# Substitutions in a nanobody against a restriction endonuclease control protein

The target was a restriction endonuclease control protein from Bacilli.

Target sequence: MSDNKFIISIGKTIAHLRKVHNLSQEDLAELSDTHRTYLSEVEGGKRNPTITVLKKMVDSFDISMSSFFKMVEEKND

Starting nanobody, numbered sequentially rather than by an antibody scheme: QWQLVESGGGLVQAGGSLRLSCTASGFTGRILTMAWYRQTAGNEREWVAFITRNGKALYAKSVKGRFTISRDNAKNTVYLQMNSLKPEDTAVYYCATVEQDPETGEVSLYWGQGTPVTVSS

In silico complex, binder last:
């Protein structure tokens, strides 16, 4: 899997989790202590977040990083 | 089988207070975030408040400063303390939770039946 495809899959997984929780991008940015524009770029696969920033986003959903990456790998199929 | 049971709704005068509660039971997966929504007749459900398992809360602008969400993880119960109530807060209030499937890790949103709140002038 290319780095570009991997980053896109991470973004799709974040967007999926956000939508299941009925949160706007602005809401998730507030929960994860990030900026809405940054989050939008992450969801769109246009930004490679640091591991620490990604963890803040994933923590907002109350899931582990291992569960998150399991979902990332499943969505690539 | 799973249940989300709301209580605490009723009739109150403007300026008054109510405390809603909702208990989740019978879920086989992990209870993640819990939330309150509300719905007036003829409109879509509106998000009100959201709380993570570690207690981080987020509120809709219309209720910020007046409502407080909290949870008791040992009881799988979420609370909504509603102060300084206005007639505009009149709605059916729904409890919601996100559950994580224990095998796949996938998440799903589940809804309670709702508890009516009426705020009179």
């Amino acid at each position: 899997m290319s780095d570009n495809k991997f980053i896109i899959s991470i973004g799709k997984t974040i967007a999926h989790l956000r939508k299941v929780h009925n949160l706007s991008q602005e809401d998730l940015a507030e929960l994860s202590d990030t900026h809405r524009t940054y989050l939008s770029e992450v969801e769109g696969g246009k930004r490679n977040p640091t591991i620490t920033v990604l963890k803040k986003m994933v923590d907002s959903f109350d899931i582990s990083m291992s569960s998150f990456f399991k979902m990332v790998e499943e969505k690539n199929d | 089988q799973w249940q989300l049971v709301e209580s605490g709704g009723g009739l109150v005068q403007a300026g008054g207070s109510l405390r809603l509660s909702c208990t989740a039971s019978g879920f086989t997966g992990r209870i993640l975030t819990m939330a309150w929504y509300r719905q007036t007749a003829g409109n879509e459900r509106e998000w009100v408040a959201f709380i993570t398992r570690n207690g981080k809360a987020l509120y809709a602008k219309s209720v910020k400063g007046r409502f407080t969400i909290s949870r008791d993880n040992a009881k799988n119960t979420v609370y909504l303390q509603m102060n300084s109530l206005k007639p505009e807060d009149t709605a059916v209030y729904y409890c919601a939770t996100v559950e994580q499937d224990p095998e796949t890790g996938e998440v799903s949103l589940y809804w309670g039946q709702g508890t009516p709140v009426t705020v009179s002038s």

No experiments stand behind these structures or binding outcomes; all are computed predictions.

## Round 1: R30Y/Q100T/S108K

The nanobody's R30, in CDR1, grazed target D62. In CDR3, Q100 brushed target I63 and S67, and S108 brushed target V20. The substitutions weakened predicted affinity, so the starting sequence remained the working design. The variant could not be placed reliably on the target, leaving no contacts to explain the loss.

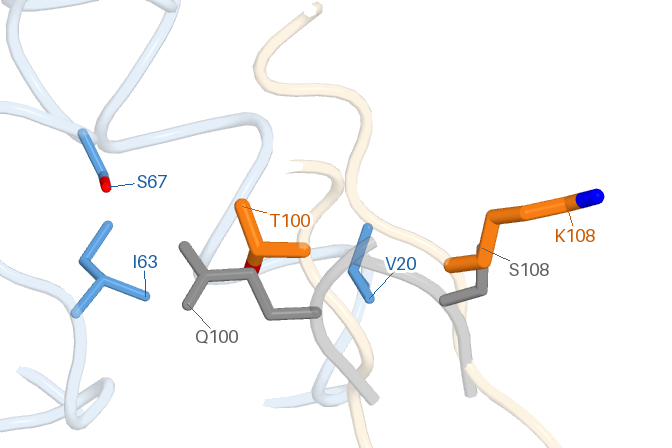
Q100T and S108K near target V20, I63 and S67, with old side chains gray, new ones orange and target residues blue. These views use one predicted model apiece and draw its polar contacts as dashes; the text follows the consensus of the predictions, so the two can differ.

## Round 2: T52I

T52, in CDR2, rested against target D62. The binder bearing T52I was predicted to stick about as well as the working design and was not kept. Isoleucine skimmed target L31, D59, S60 and D62, perhaps trading one firm contact for several faint ones.

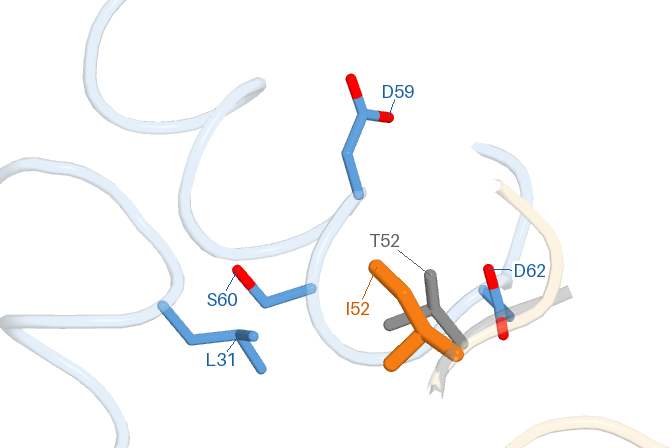
T52I beside target L31, D59, S60 and D62.

## Round 3: L109I

L109, in CDR3, made glancing contact with target V20 and N22. The computed verdict was that L109I left binding essentially unchanged, so leucine stayed. Isoleucine settled against target V20 and H21, but the binder's F50 lost target L23, possibly cancelling any benefit.

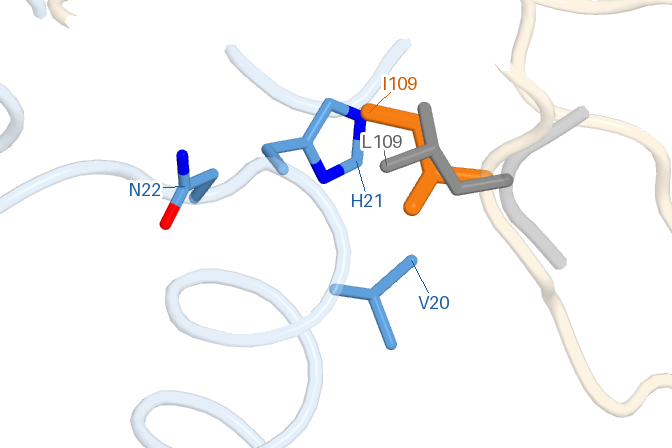
L109I beside target V20, H21 and N22.

## Round 4: E103D

E103, in CDR3, hydrogen-bonded through its backbone to target K70. Relative to the working design, predicted binding held steady with E103D, which was not adopted. Aspartate made the same bond, and a backbone interaction probably cares little about side-chain length.

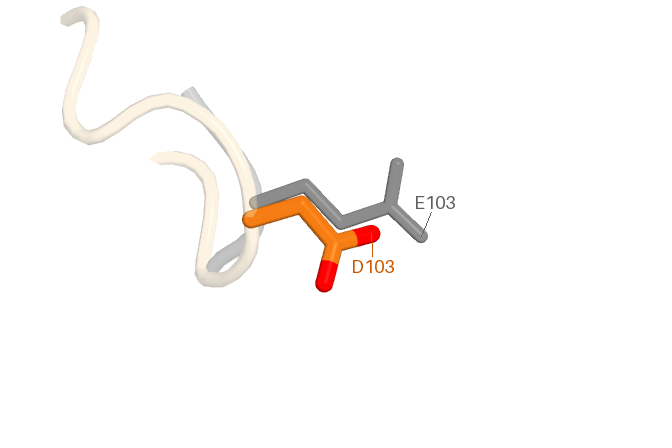
E103D, with no target residue close enough to draw.

## Round 5: F50Y/Q100I/G105E

F50, in CDR2, lay against target H21, L23 and L31. In CDR3, Q100 brushed target I63 and S67, while G105 just reached target M71. In a word, predicted binding was better, and this became the working design.

The Y50 hydroxyl allowed hydrogen bonds to target H21 and the S60 backbone. E105 hydrogen-bonded to target S67 and formed a salt bridge with target K70, while I100 made only faint contacts. The binder's T33 also gained a backbone bond to target D62, though E103 lost its own. The new polar contacts plausibly helped, but no substitution could be credited alone.

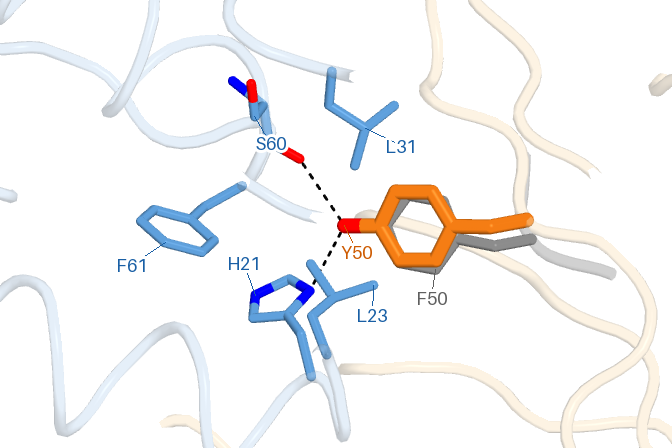
F50Y among target H21, L23, L31, S60 and F61.

## Round 6: L32K/R53K/L58K

L32, in CDR1, leaned on target D62 and I63. In CDR2, the R53 backbone bonded to target D62, and L58 covered target D27, E30 and L31. Incorporating the lysines reduced predicted affinity, and they were dropped.

K58 formed a salt bridge with target D33, but the nanobody shifted and its T33 lost target H21 and F61. Complementing the target's acidic residues apparently could not pay for that disruption.

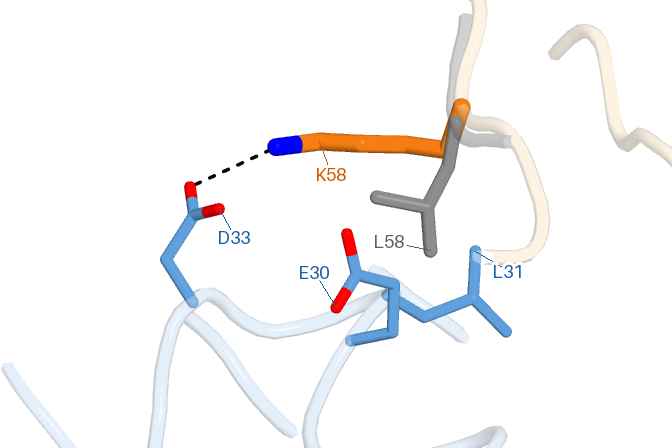
L58K near target E30, L31 and D33, with the old binder laid onto the new pose.

## Round 7: T52H/L109F

T52 sat against target S60 and D62, and L109 grazed target V20 and N22. This pair weakened modelled affinity and was set aside. H52 kept only target S60, F109 merely brushed target V20, and the binder's T33 lost target F61 and D62. The histidine ring may have crowded that region.

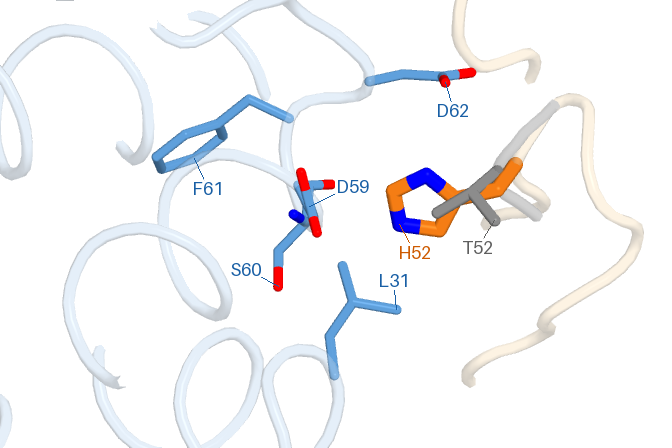
T52H among target L31, D59, S60, F61 and D62.

## Round 8: R30L/T33Y

R30 lightly touched target D62 and I63. Its CDR1 neighbor T33 hydrogen-bonded to target H21, lay against F61 and bonded through its backbone to D62. The binder bearing R30L/T33Y was predicted to stick far worse and was discarded. No trustworthy pose emerged. Tyrosine may have been too large for threonine's snug site, though R30L could also have contributed.

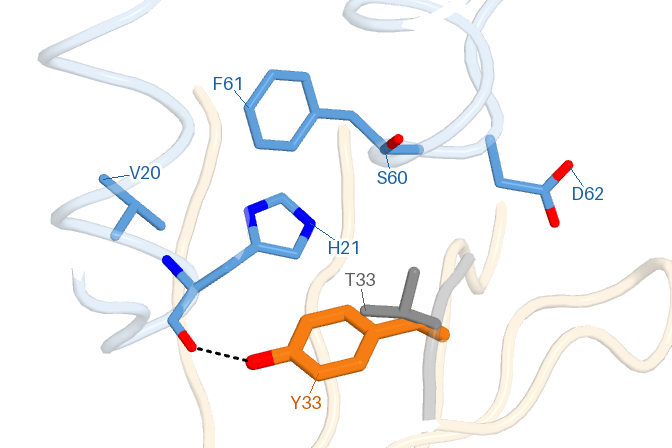
T33Y near target V20, H21, S60, F61 and D62.

## Round 9: S108G

S108 only skimmed target V20. The prediction was that S108G weakened binding, so serine stayed. Glycine kept that faint contact, while the binder's T52 lost target S60. The local contacts did not explain the result, although glycine may have loosened CDR3.

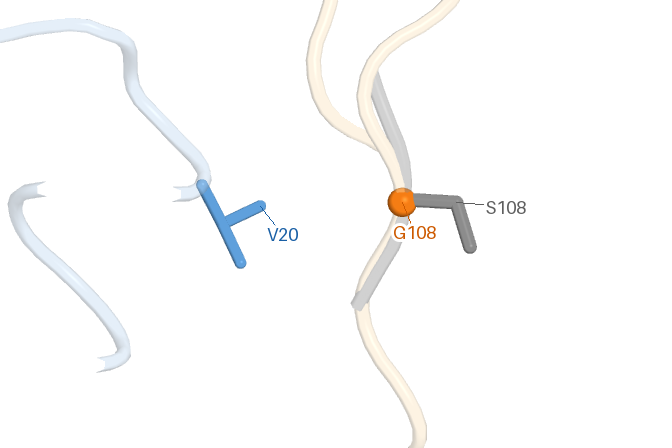
S108G beside target V20.

## Round 10: Y50L/K56Y/V107F

Y50 bonded to target H21 and S60. K56, also in CDR2, bonded to the target's L31 backbone and paired with its D33. V107, in CDR3, rested on target L17 and V20. Against the working design, predicted binding deteriorated sharply, and the set was rejected. Without a dependable pose, lost polar bonds and crowding by F107 were only candidate explanations.

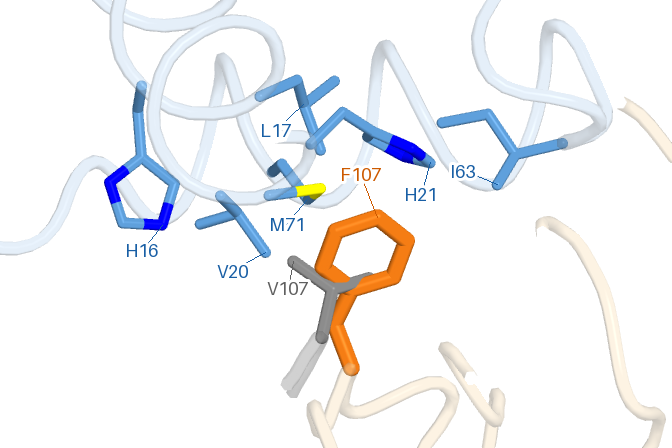
V107F near target H16, L17, V20, H21, I63 and M71.

## Round 11: T52S

T52 nestled against target S60 and D62. The prediction for T52S came down to one word, worse, and threonine was retained. Serine only grazed target D62, and the binder's Y50 lost its bond to target H21. Since isoleucine had been tolerated earlier, a beta-branched side chain may help fill this spot.

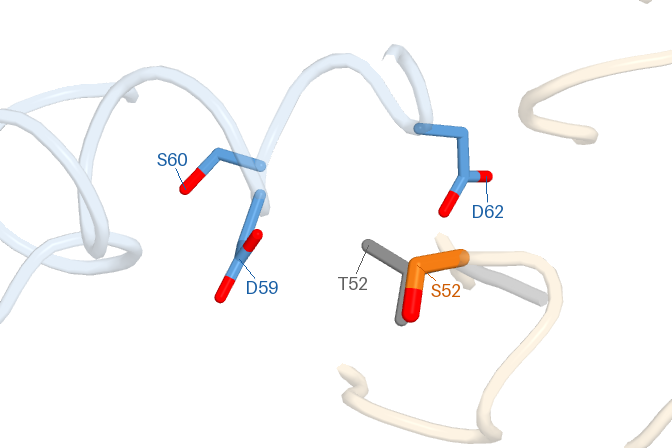
T52S beside target D59, S60 and D62.

## Round 12: L58N

L58 lay across D27, E30 and L31 on a target helix. Introducing L58N lowered computed affinity, so leucine remained. Asparagine held only target L31, and despite new contacts elsewhere, the binder's T33 lost target H21 and F61, as in round 6. Leucine's broad nonpolar surface probably helped seat the whole nanobody.

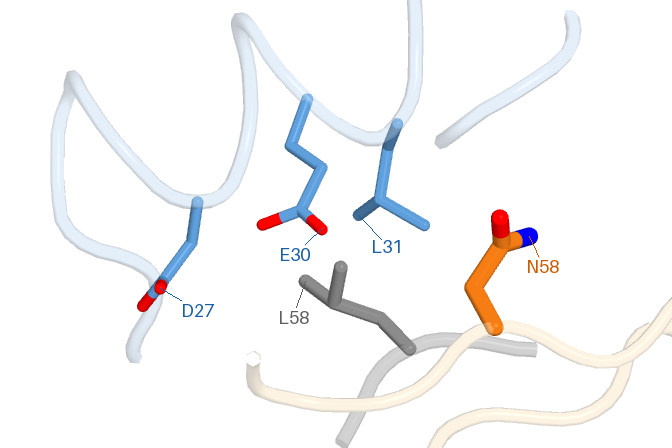
L58N beside target D27, E30 and L31.

## Round 13: Y50F/E105L/V107P

Y50 bonded to target H21 and S60, E105 engaged target S67 and K70, and V107 touched target L17 and V20. The combination weakened predicted affinity and was not carried forward.

F50 kept its ring contacts, L105 lay against target K70 and M71, and P107 met target H16, L17 and V20. Giving up polar bonds at both binder positions 50 and 105 may have outweighed the added packing.

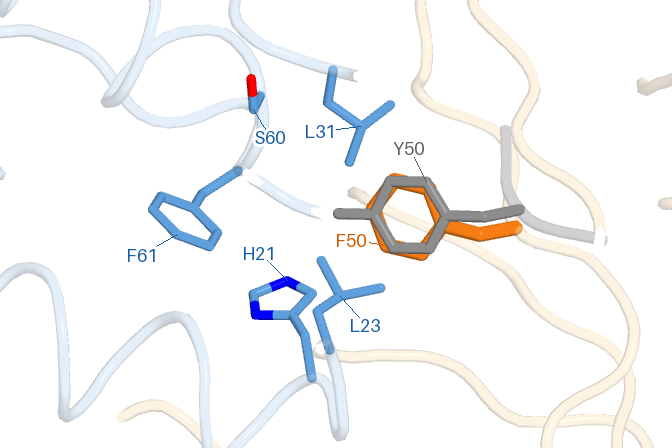
Y50F among target H21, L23, L31, S60 and F61.

## Round 14: L109R

L109 still only grazed target V20 and N22. The binder bearing L109R was predicted to stick better and became the working design. Arginine hydrogen-bonded to the target's V20 backbone and lay against its N22. Its reach and hydrogen-bond donors likely suited this helix end, where carbonyls are often exposed. Leucine, isoleucine and phenylalanine side chains cannot make such a bond.

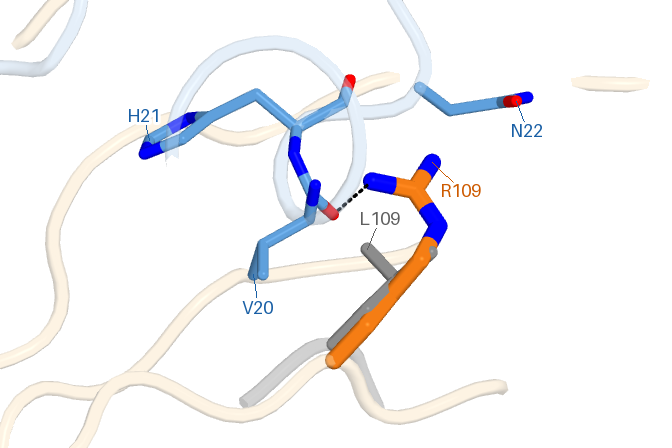
L109R beside target V20, H21 and N22.

## Round 15: I100Q

I100 faintly contacted target I63 and M71. The computed verdict was that restoring glutamine strengthened binding, and I100Q joined the working design. Q100 brushed those same residues plus target S67, too little change to explain the gain clearly. A polar side chain may suit this loosely packed position, and round 5 may have succeeded despite Q100I.

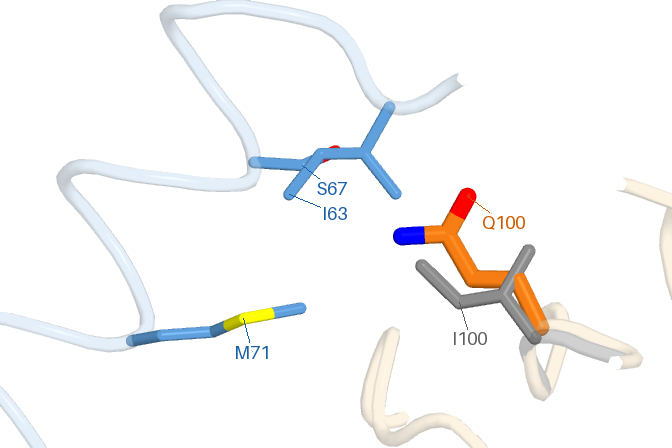
I100Q near target I63, S67 and M71.

## Round 16: Y50F/V107P

Y50 covered target L23 and L31 while bonding to H21 and S60, and V107 sat on target L17 and V20. Relative to the working design, predicted binding improved, and both substitutions were kept.

F50 gave up the hydrogen bonds but held target L23 and L31. P107 added target M71, while the binder's E106 gained a bond to target H16 and its L32 reached target H21. Proline may have stiffened CDR3 in a useful shape. This cast suspicion on E105L in round 13, although binder positions 100 and 109 had also changed since then.

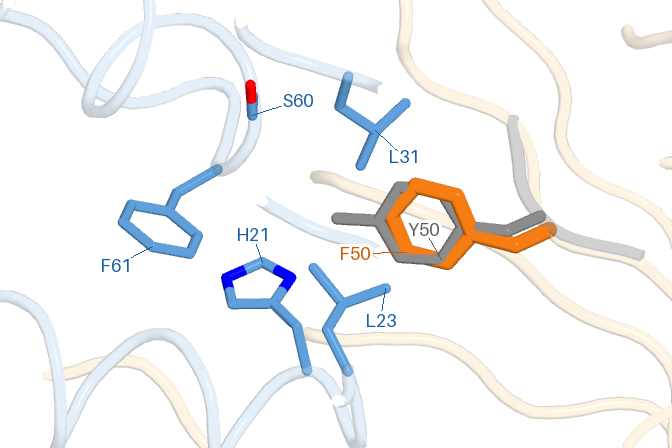
Y50F with target H21, L23, L31, S60 and F61.

## Round 17: L32N

L32 now spanned target H21 and D62. Summed up briefly, predicted binding with L32N was far worse, and leucine stayed. Asparagine bonded to the target's D62 backbone but lost its H21, and the binder's E106 packed less closely on target H16. The new bond probably could not repay the lost nonpolar contact and the cost of stripping water from an amide.

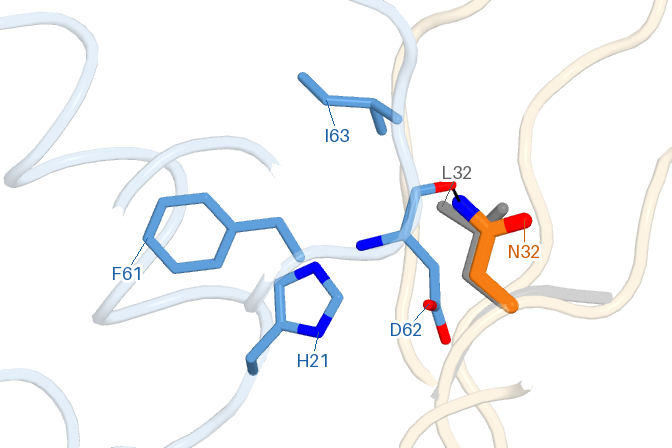
L32N beside target H21, F61, D62 and I63.

## Round 18: F50Y/E106V/P107W

F50 rested on target L23 and L31, E106 bonded to target H16, and P107 covered target L17, V20 and M71. Incorporating these substitutions greatly reduced predicted affinity, and none was kept.

Y50 bonded to the target's S60 backbone again, but V106 made no lasting contact and W107 lost target V20. The binder's Q100 and R109 also lost contacts, suggesting a disturbance across CDR3.

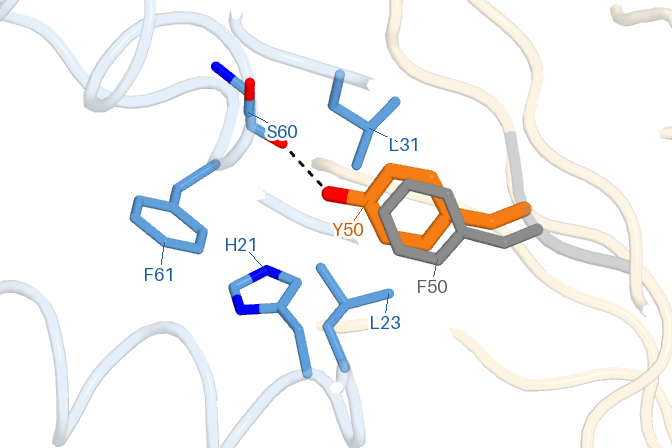
F50Y with target H21, L23, L31, S60 and F61.

## Round 19: T33I/F50R/V98S

T33 engaged target H21, F61 and D62, F50 covered target L23 and L31, and V98, in CDR3, touched target V20 and H21. The set severely weakened predicted affinity and was rejected.

I33 lacked threonine's hydrogen bonds, and R50 lost target L23. New bonds from R50 to the target's S60 backbone and from S98 to target H21 apparently could not compensate. Placing a charge beside the target's leucines may also have been costly.

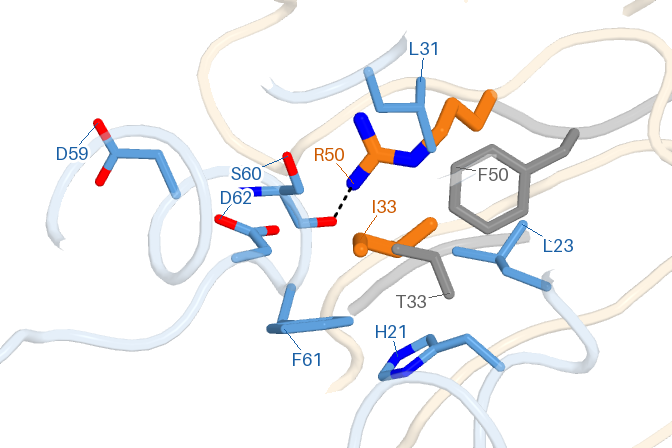
T33I and F50R among target H21, L23, L31, D59, S60, F61 and D62.

## The final design: G105E/V107P/L109R

The best design came from round 16. It had a confidently modelled interface and was predicted to bind far better than the start. Positions 50 and 100 had reverted, leaving every net change in CDR3.

Final sequence: QWQLVESGGGLVQAGGSLRLSCTASGFTGRILTMAWYRQTAGNEREWVAFITRNGKALYAKSVKGRFTISRDNAKNTVYLQMNSLKPEDTAVYYCATVEQDPETEEPSRYWGQGTPVTVSS

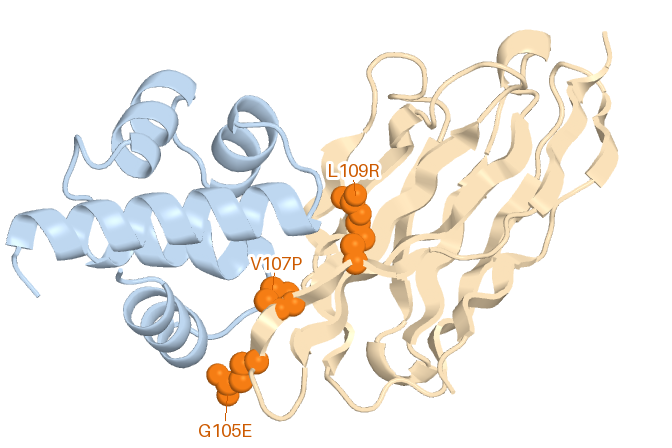
The final complex, with the target pale blue, the binder pale orange and side chains that differ from the start as orange spheres.

## What this target wants from a binder

Around target H21 and the S60 to D62 stretch, the predictions favor a close fit: nonpolar L32 and V98, a small hydrogen-bonding T33, a beta-branched residue at 52 and a backbone bond from R53. The target's L23 and L31 suit an aromatic ring at binder position 50, with L58 alongside. On the flanks, the binder's K56 pairs with target D33, and its framework Y37 bonds to target N22.

In CDR3, the predictions favor a compact nonpolar residue such as P107 against target L17, V20 and M71. Polar side chains surround it: Q100 and E105 for target S67, E106 for target H16, and R109 near target V20 and N22.

They disfavor asparagine at binder positions 32 and 58, serine at 52 and glycine at 108. Large aromatics at 33 or 107 also look risky, though these appeared only in combinations. Above all, the predictions discourage adding a hydrogen bond or salt bridge at the expense of the fit of L32 and T33 against target H21.